The surface this nanobody covers is mostly helical, running from a stretch rich in charged side chains and tyrosines to a more hydrophobic patch with exposed phenylalanines. It belongs to an integrase arm-type DNA-binding domain-containing protein from Acinetobacter. All structures and outcomes here are computed predictions, untested by experiment.

Target: MAKLIVNLTDTKLRAEISAQKKAPDKVKKLSDGNGLYLYIDKKCGTYWRFDYVRPISKKRATLSIGVYPEITLAMARKYRDEYREMLADNRDPSVEKKLEEDQAKNALANTFEQVAREFMKTESVMPSTAQ

Starting nanobody: QVQLQESGGGLVQAGGSLRLSCAASGRSILGFIVGWFRQAPGKEREFVAAVQGLTGITYYADSVKGRFTISRDNAKNTVFLQMNSLKPEDTAVYYCAGLRYTGSGSSRTSETYWGKGTQVTVSS

Co-folded model of the target and the binder:
Amino acid sequence: MAKLIVNLTDTKLRAEISAQKKAPDKVKKLSDGNGLYLYIDKKCGTYWRFDYVRPISKKRATLSIGVYPEITLAMARKYRDEYREMLADNRDPSVEKKLEEDQAKNALANTFEQVAREFMKTESVMPSTAQ
Amino acid sequence: QVQLQESGGGLVQAGGSLRLSCAASGRSILGFIVGWFRQAPGKEREFVAAVQGLTGITYYADSVKGRFTISRDNAKNTVFLQMNSLKPEDTAVYYCAGLRYTGSGSSRTSETYWGKGTQVTVSS
Repeated sequence: MAKLIVNLTDTKLRAEISAQKKAPDKVKKLSDGNGLYLYIDKKCGTYWRFDYVRPISKKRATLSIGVYPEITLAMARKYRDEYREMLADNRDPSVEKKLEEDQAKNALANTFEQVAREFMKTESVMPSTAQ
Repeated sequence: QVQLQESGGGLVQAGGSLRLSCAASGRSILGFIVGWFRQAPGKEREFVAAVQGLTGITYYADSVKGRFTISRDNAKNTVFLQMNSLKPEDTAVYYCAGLRYTGSGSSRTSETYWGKGTQVTVSS
């Protein structure tokens, strides 16, 4: 489904952040379309966020991407695109992230073996362009 | 589909260091676990290290822990392997590999992609 895209630019981001500093009486959300926006709080903190609908529960959810300008507009768009690809694959980005974090906390050795086994299991004989 | 290209291999004396790069094209590495494997002549390919693109969580084989460091730069779509305190037994062709899961629940599958490899030779 095609969606009208509000195209952000670095110039617009800087202008809106400057305007927020002059009148910080409410928060701002600057949309880049398809769920990605920059959130500017009353203290002028700037955060990339991604709004989406969870594939199973159908509830709305918000995923934090990172702080502008450490995460650039170009990088924020890459995160959005990856998250939307997950959603098209019926995977919930928040659930996927939590699963990886929990595995790392609970069993590093088991996580290492699982990752190595997956590389060896699926295509250990996949044609290599290097040979 | 993603293409992986290794660079940074070469000849180094024992105790030395090398830094390997794996440049990805075609797709962002954000959705991949990107890792390094190595294969010495007459031996099976073995796991070295991996990093998850979204989270930065890293994994290491016991034989390289403390000596090798994997990292990624998502903006450059590149994964690095810093290899310090190299030993003759580290001599191998080093391959970059990418792993991506698709599907969910019982339909979850994986796809794996390999680079061409880069030779690392550690002389005594």

Numbering is sequential along each chain and follows no antibody scheme. Every replacement is in the binder, and each variant is compared with the baseline, the best design so far.

When Leu54Ser in CDR2 and Gly103Glu in CDR3 are introduced together, the predicted complex is far weaker. Leu54 ordinarily rests against the target's Tyr79, Tyr83 and Met86, while the Gly103 backbone hydrogen-bonds to its Asp89. The variant cannot be placed reliably. Lost hydrophobic contact and a new carboxylate near an aspartate are both plausible causes.

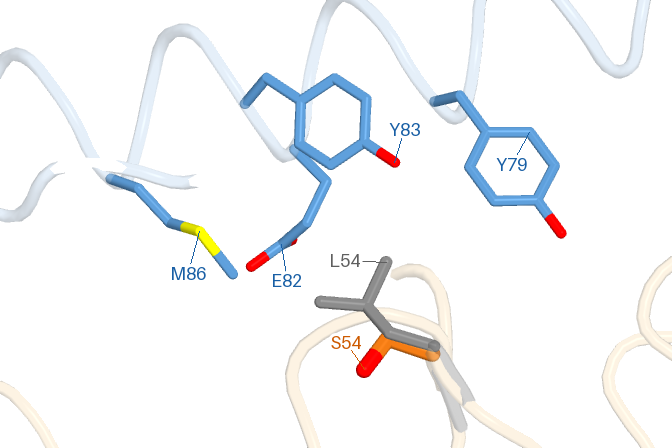
Leu54Ser laid onto the earlier pose, with the old side chain gray, the new one orange, and target Tyr79, Glu82, Tyr83 and Met86 blue. Each close-up shows one of several predicted models, with close polar atoms joined by dashes; the discussion ignores those that don't recur across predictions.

Relative to the baseline, Leu54Phe alone weakens the predicted association. Phenylalanine keeps the hydrophobic character that suits the target's tyrosines and methionine, yet no dependable binding mode emerges. Shape probably matters here, with a rigid ring fitting less well than branched leucine.

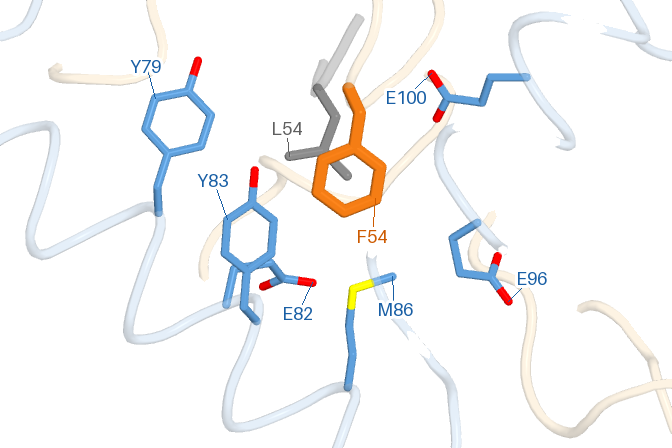
Leu54Phe with target Tyr79, Tyr83, Met86 and nearby glutamates.

The CDR3 pair Arg108Ile and Ser110Thr greatly weakens modelled binding. Arg108 forms a salt bridge with the target's Glu96, whereas Ser110 only grazes its Glu118 and Thr122. Losing the charge pair is the likelier cause, though the replacements are not separated and the variant's placement is uncertain.

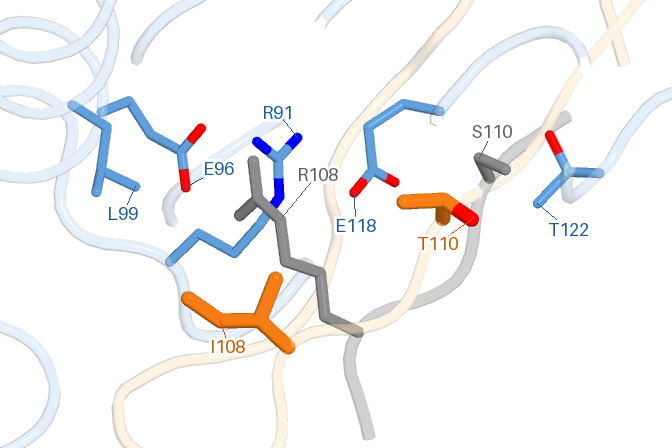
Arg108Ile and Ser110Thr with target Arg91, Glu96, Leu99, Glu118 and Thr122.

With Tyr101Leu in CDR3, the complex is predicted to be weaker. The tyrosine lies against the target's Glu118, and leucine offers that acidic side chain neither a flat ring nor a hydroxyl. This may explain the loss, but the model is too unsure to show where leucine goes.

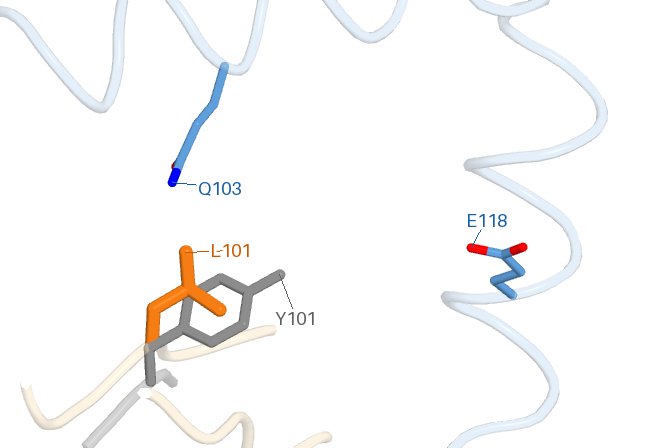
Tyr101Leu with target Gln103 and Glu118.

Against the baseline, Leu54Ser combined with Thr112Ala in CDR3 sharply weakens the computed association. Serine again removes the bulk that meets the target's Tyr79, Tyr83 and Met86, while alanine trims a residue only lightly touching its Glu118, Phe119 and Thr122. No clear pose results. Suspicion falls on Leu54Ser, shared with an earlier heavy loss, though neither variant isolates it.

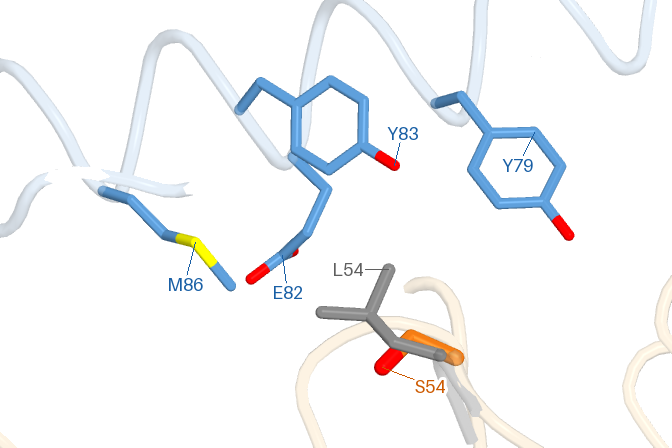
Leu54Ser laid onto the earlier pose, beside target Tyr79, Glu82, Tyr83 and Met86.

Two CDR3 replacements, Gly98Trp and Arg100Asp, greatly reduce predicted binding. Arg100 pairs with the target's Glu82 and Glu85, so aspartate would turn attraction into repulsion. Gly98 just reaches the target's Phe119, and there may be no room for an indole. Either could explain why the variant finds no convincing orientation.

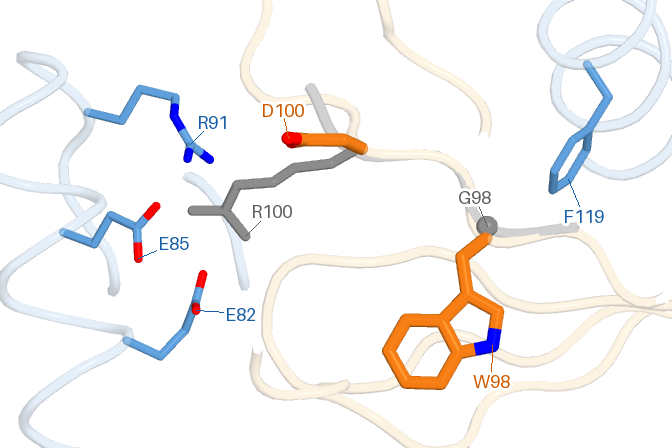
Gly98Trp and Arg100Asp laid onto the earlier pose, with target Glu82, Glu85, Arg91 and Phe119.

When Ile33Thr in CDR1 and Thr102Ile in CDR3 are introduced, the predicted complex is tighter, and this variant becomes the baseline. Locally little changes: position 33 still leans on the target's Phe119, and position 102 still skims its Asp89. Elsewhere, binder Gln52 gains a hydrogen bond to the backbone of target Glu100, while binder Tyr59, Arg100 and Tyr101 give up contacts with target Thr111, Glu82 and Glu118, respectively. These exchanges do not clearly explain the gain, and neither replacement can be credited alone.

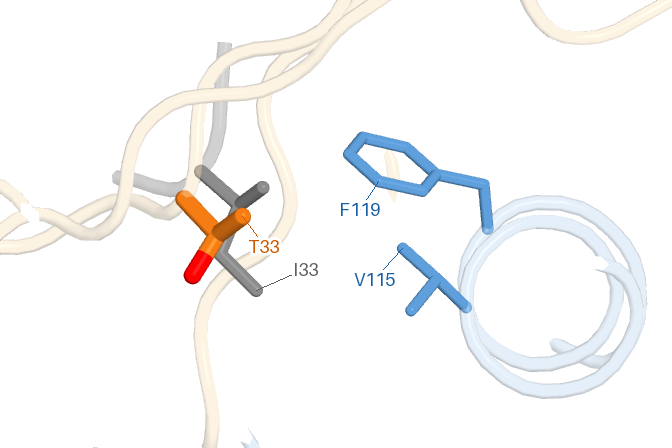
Ile33Thr with target Val115 and Phe119.

Relative to this new baseline, Gly53Arg with Thr55Tyr in CDR2 makes the expected association far weaker. Thr55 holds the target's Glu100 through backbone and side-chain hydrogen bonds, with Gly53 just alongside. The variant has no trustworthy pose. Two large side chains probably crowd a loop that needs to approach the glutamate closely, whatever attraction arginine might offer.

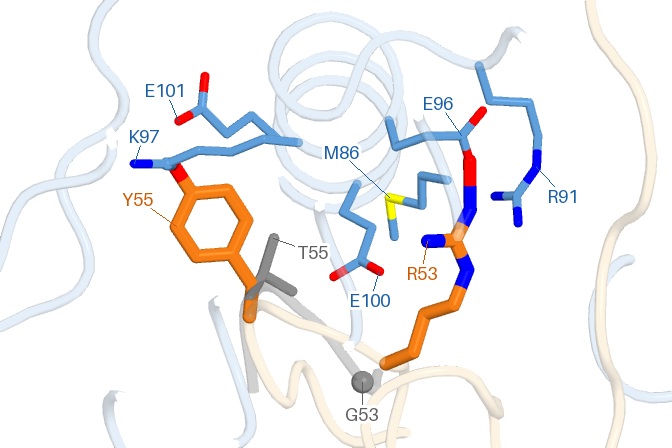
Gly53Arg and Thr55Tyr with target residues including Glu96, Lys97, Glu100 and Glu101.

The CDR2 replacement Gln52Ser strengthens predicted binding and is carried forward. Glutamine hydrogen-bonds to the target's Gln103 and the backbone of its Glu100; serine simply sits against Glu100. Farther off, binder Asn74 trades contact with target Met75 for a hydrogen bond to Tyr79, binder Ala75 takes up that methionine, and binder Ala61 replaces Tyr59 against target Phe112. The shorter side chain may let the whole nanobody settle better, outweighing the lost bonds.

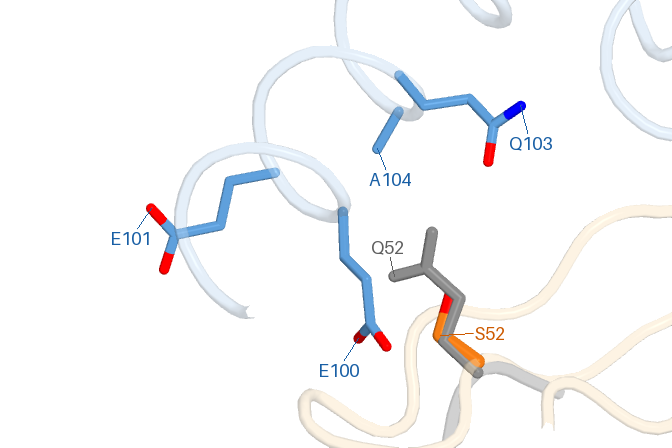
Gln52Ser with target Glu100, Glu101, Gln103 and Ala104.

Once Tyr59Ser in CDR2 and Thr112Asn in CDR3 are introduced, the modelled complex is much weaker. In the baseline, Tyr59 spans the target's Ala104, Ala107 and Val115 and hydrogen-bonds to the Ala104 backbone, while Thr112 now bonds to the target's Thr122 and Phe119 backbone. Serine merely brushes target Phe112, and asparagine does the same at Phe119 and Ser124. Both positions lose packing and hydrogen bonds, so both may contribute.

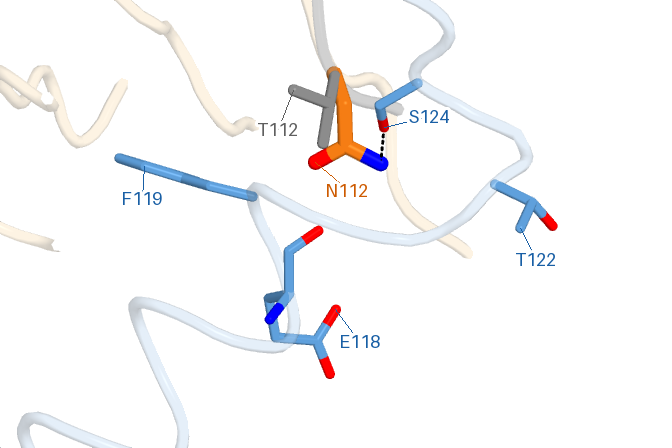
Thr112Asn with target Glu118, Phe119, Thr122 and Ser124.

Compared with the baseline, Leu54His severely weakens the predicted association. By now this CDR2 leucine lies among the target's Met86, Glu96, Lys97 and Glu100, its backbone bonded to Glu100. Histidine leaves the docking unresolved. A polar ring is presumably a poor match for methionine and the aliphatic stems of those charged residues.

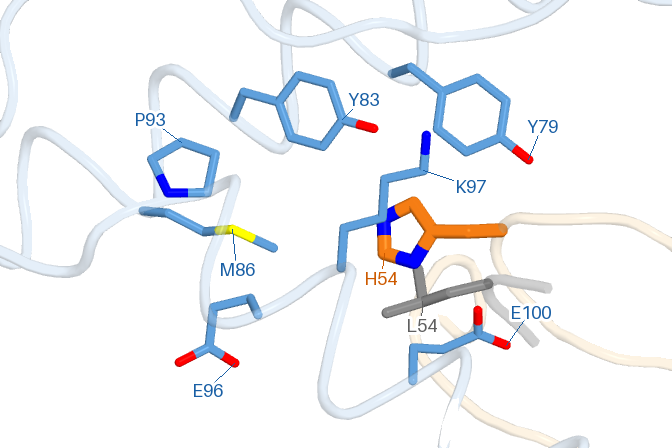
Leu54His with target residues including Met86, Glu96, Lys97 and Glu100.

In CDR3, Gly103Phe greatly weakens computed binding. Glycine's backbone hydrogen bond to target Asp89 gives way to ring contacts with the target's Glu96 and Leu99. CDR1 contacts change too: Arg27 switches from target Glu82 to Asp89, and Leu30 leaves target Lys78 and gains Tyr83. The added packing apparently does not repay the lost bond and the wider disturbance.

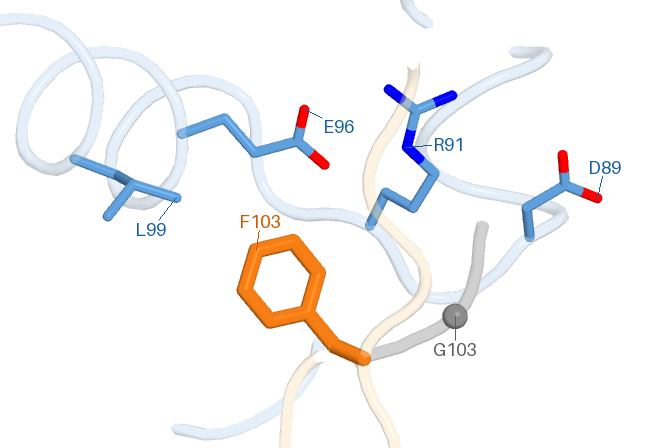
Gly103Phe with target Asp89, Arg91, Glu96 and Leu99.

When Ala97Trp is introduced at the base of CDR3, predicted binding is about the same, and the baseline stays. Both side chains contact the target's Phe119. With tryptophan, binder Phe47 loses target Val115, and binder Leu99 and Tyr101 lose interactions with target Glu118. The bulk seems tolerated, with any benefit perhaps offset nearby.

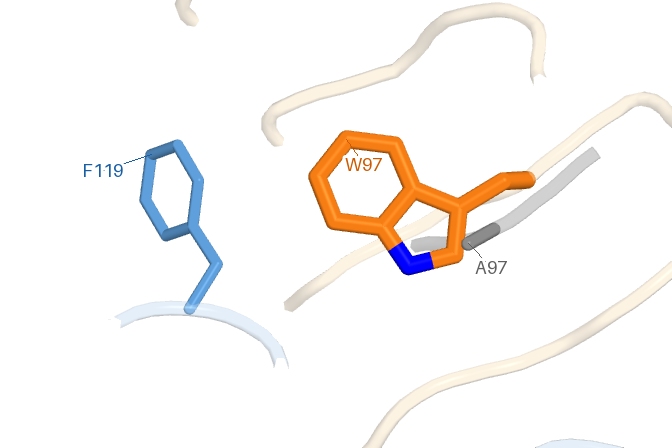
Ala97Trp with target Phe119.

Relative to the baseline, Ser52His in CDR2 weakens the modelled association. Histidine still touches the target's Glu100, but binder Leu54 moves from target Glu96 and Lys97 back to Tyr79 and Tyr83, and binder Arg27 loses its salt bridge to Glu82. Since serine outperforms both glutamine and histidine, small size at position 52 probably helps seat the loop.

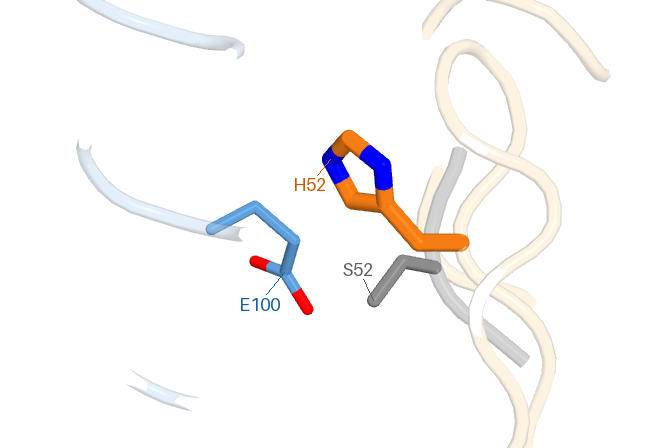
Ser52His with target Glu100.

Late in CDR3, Glu111Tyr weakens predicted binding by a wide margin. The glutamate hardly reaches the target's Thr122, and tyrosine makes no consistent contact. Yet the nanobody shifts, with framework Phe37 coming off target Phe119 and Met120, and Phe47 off target Phe112. Local contacts do not explain this; the glutamate may help maintain the loop's conformation.

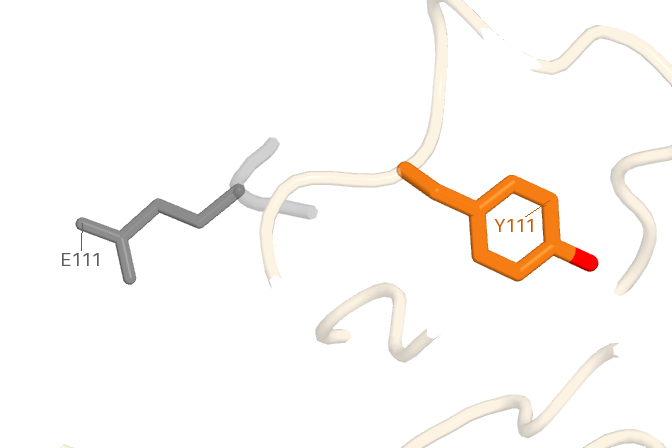
Glu111Tyr, with the old binder laid onto the new pose and no target residue close enough to draw.

With Leu30Asp in CDR1, the computed complex is far weaker. Leucine nestles against the target's Lys78, Tyr79 and Glu82, whereas the aspartate variant has no well-defined placement. It probably suffers both from losing nonpolar surface and from bringing a negative charge toward Glu82, despite the neighboring lysine.

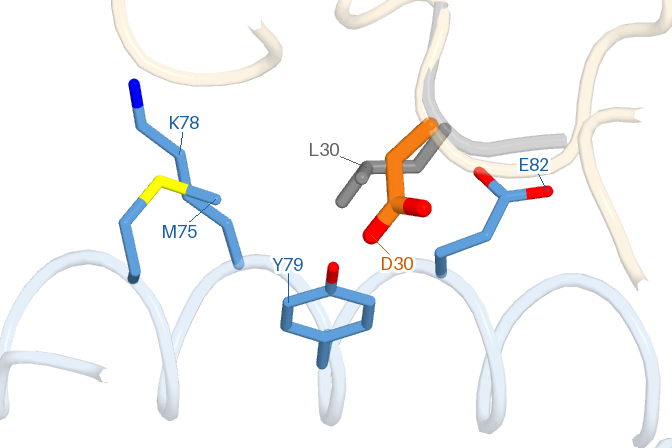
Leu30Asp laid onto the earlier pose, with target Met75, Lys78, Tyr79 and Glu82.

Against the baseline, Leu30Ile strengthens the predicted association and is kept. Isoleucine meets the same target residues, Lys78, Tyr79 and Glu82, so no new partner accounts for the gain. It preserves the hydrophobic character that aspartate lacks, and branching closer to the backbone may improve the fit or steady CDR1.

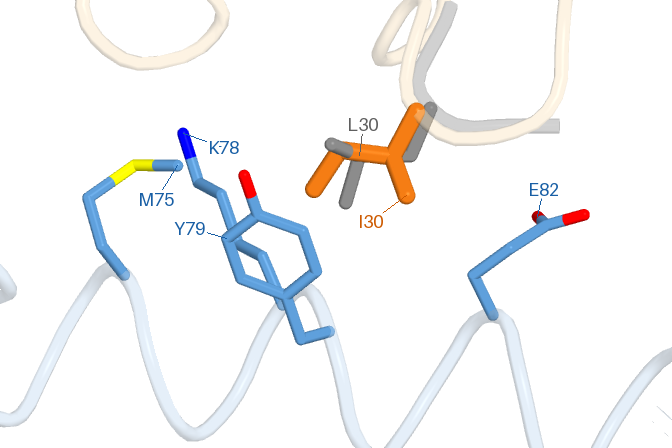
Leu30Ile with target Met75, Lys78, Tyr79 and Glu82.

That variant is the best overall. It carries Leu30Ile, Ile33Thr, Gln52Ser and Thr102Ile, has a confidently modelled interface, and is predicted to bind far better than the starting nanobody.

Final nanobody: QVQLQESGGGLVQAGGSLRLSCAASGRSIIGFTVGWFRQAPGKEREFVAAVSGLTGITYYADSVKGRFTISRDNAKNTVFLQMNSLKPEDTAVYYCAGLRYIGSGSSRTSETYWGKGTQVTVSS

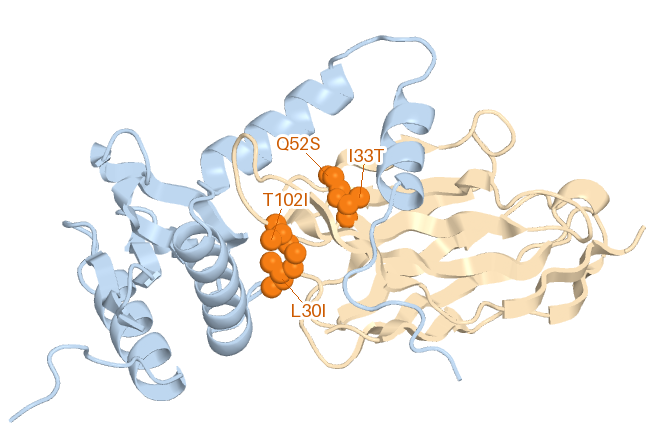
The final complex, with the target pale blue, the binder pale orange and side chains that differ from the start as orange spheres.

For this target, the predictions favor aliphatic side chains at binder positions 30 and 54: isoleucine against the target's Lys78, Tyr79 and Glu82, and leucine against its Met86, Glu96 and Lys97. They also favor a compact CDR2, where Ser52, Thr55 and the loop backbone hydrogen-bond to target Glu100. The binder's aromatic Phe37, Phe47 and Tyr59 cover the hydrophobic patch from target Phe112 to Met120, with binder Thr112 bonding at its edge. Thr33 and Ile102 are supported only as a pair.

The acidic surface is met by binder Arg27 and Arg100 at target Glu82 and Glu85, Arg108 at Glu96, Tyr101 at Glu118, and the Gly103 backbone at Asp89. The predictions argue against acidic replacements facing these carboxylates, rings at binder positions 52, 54 and 103, and tyrosine in place of binder Glu111. Extra bulk brings no predicted gain in any variant here; the favored changes are modest adjustments of size and shape.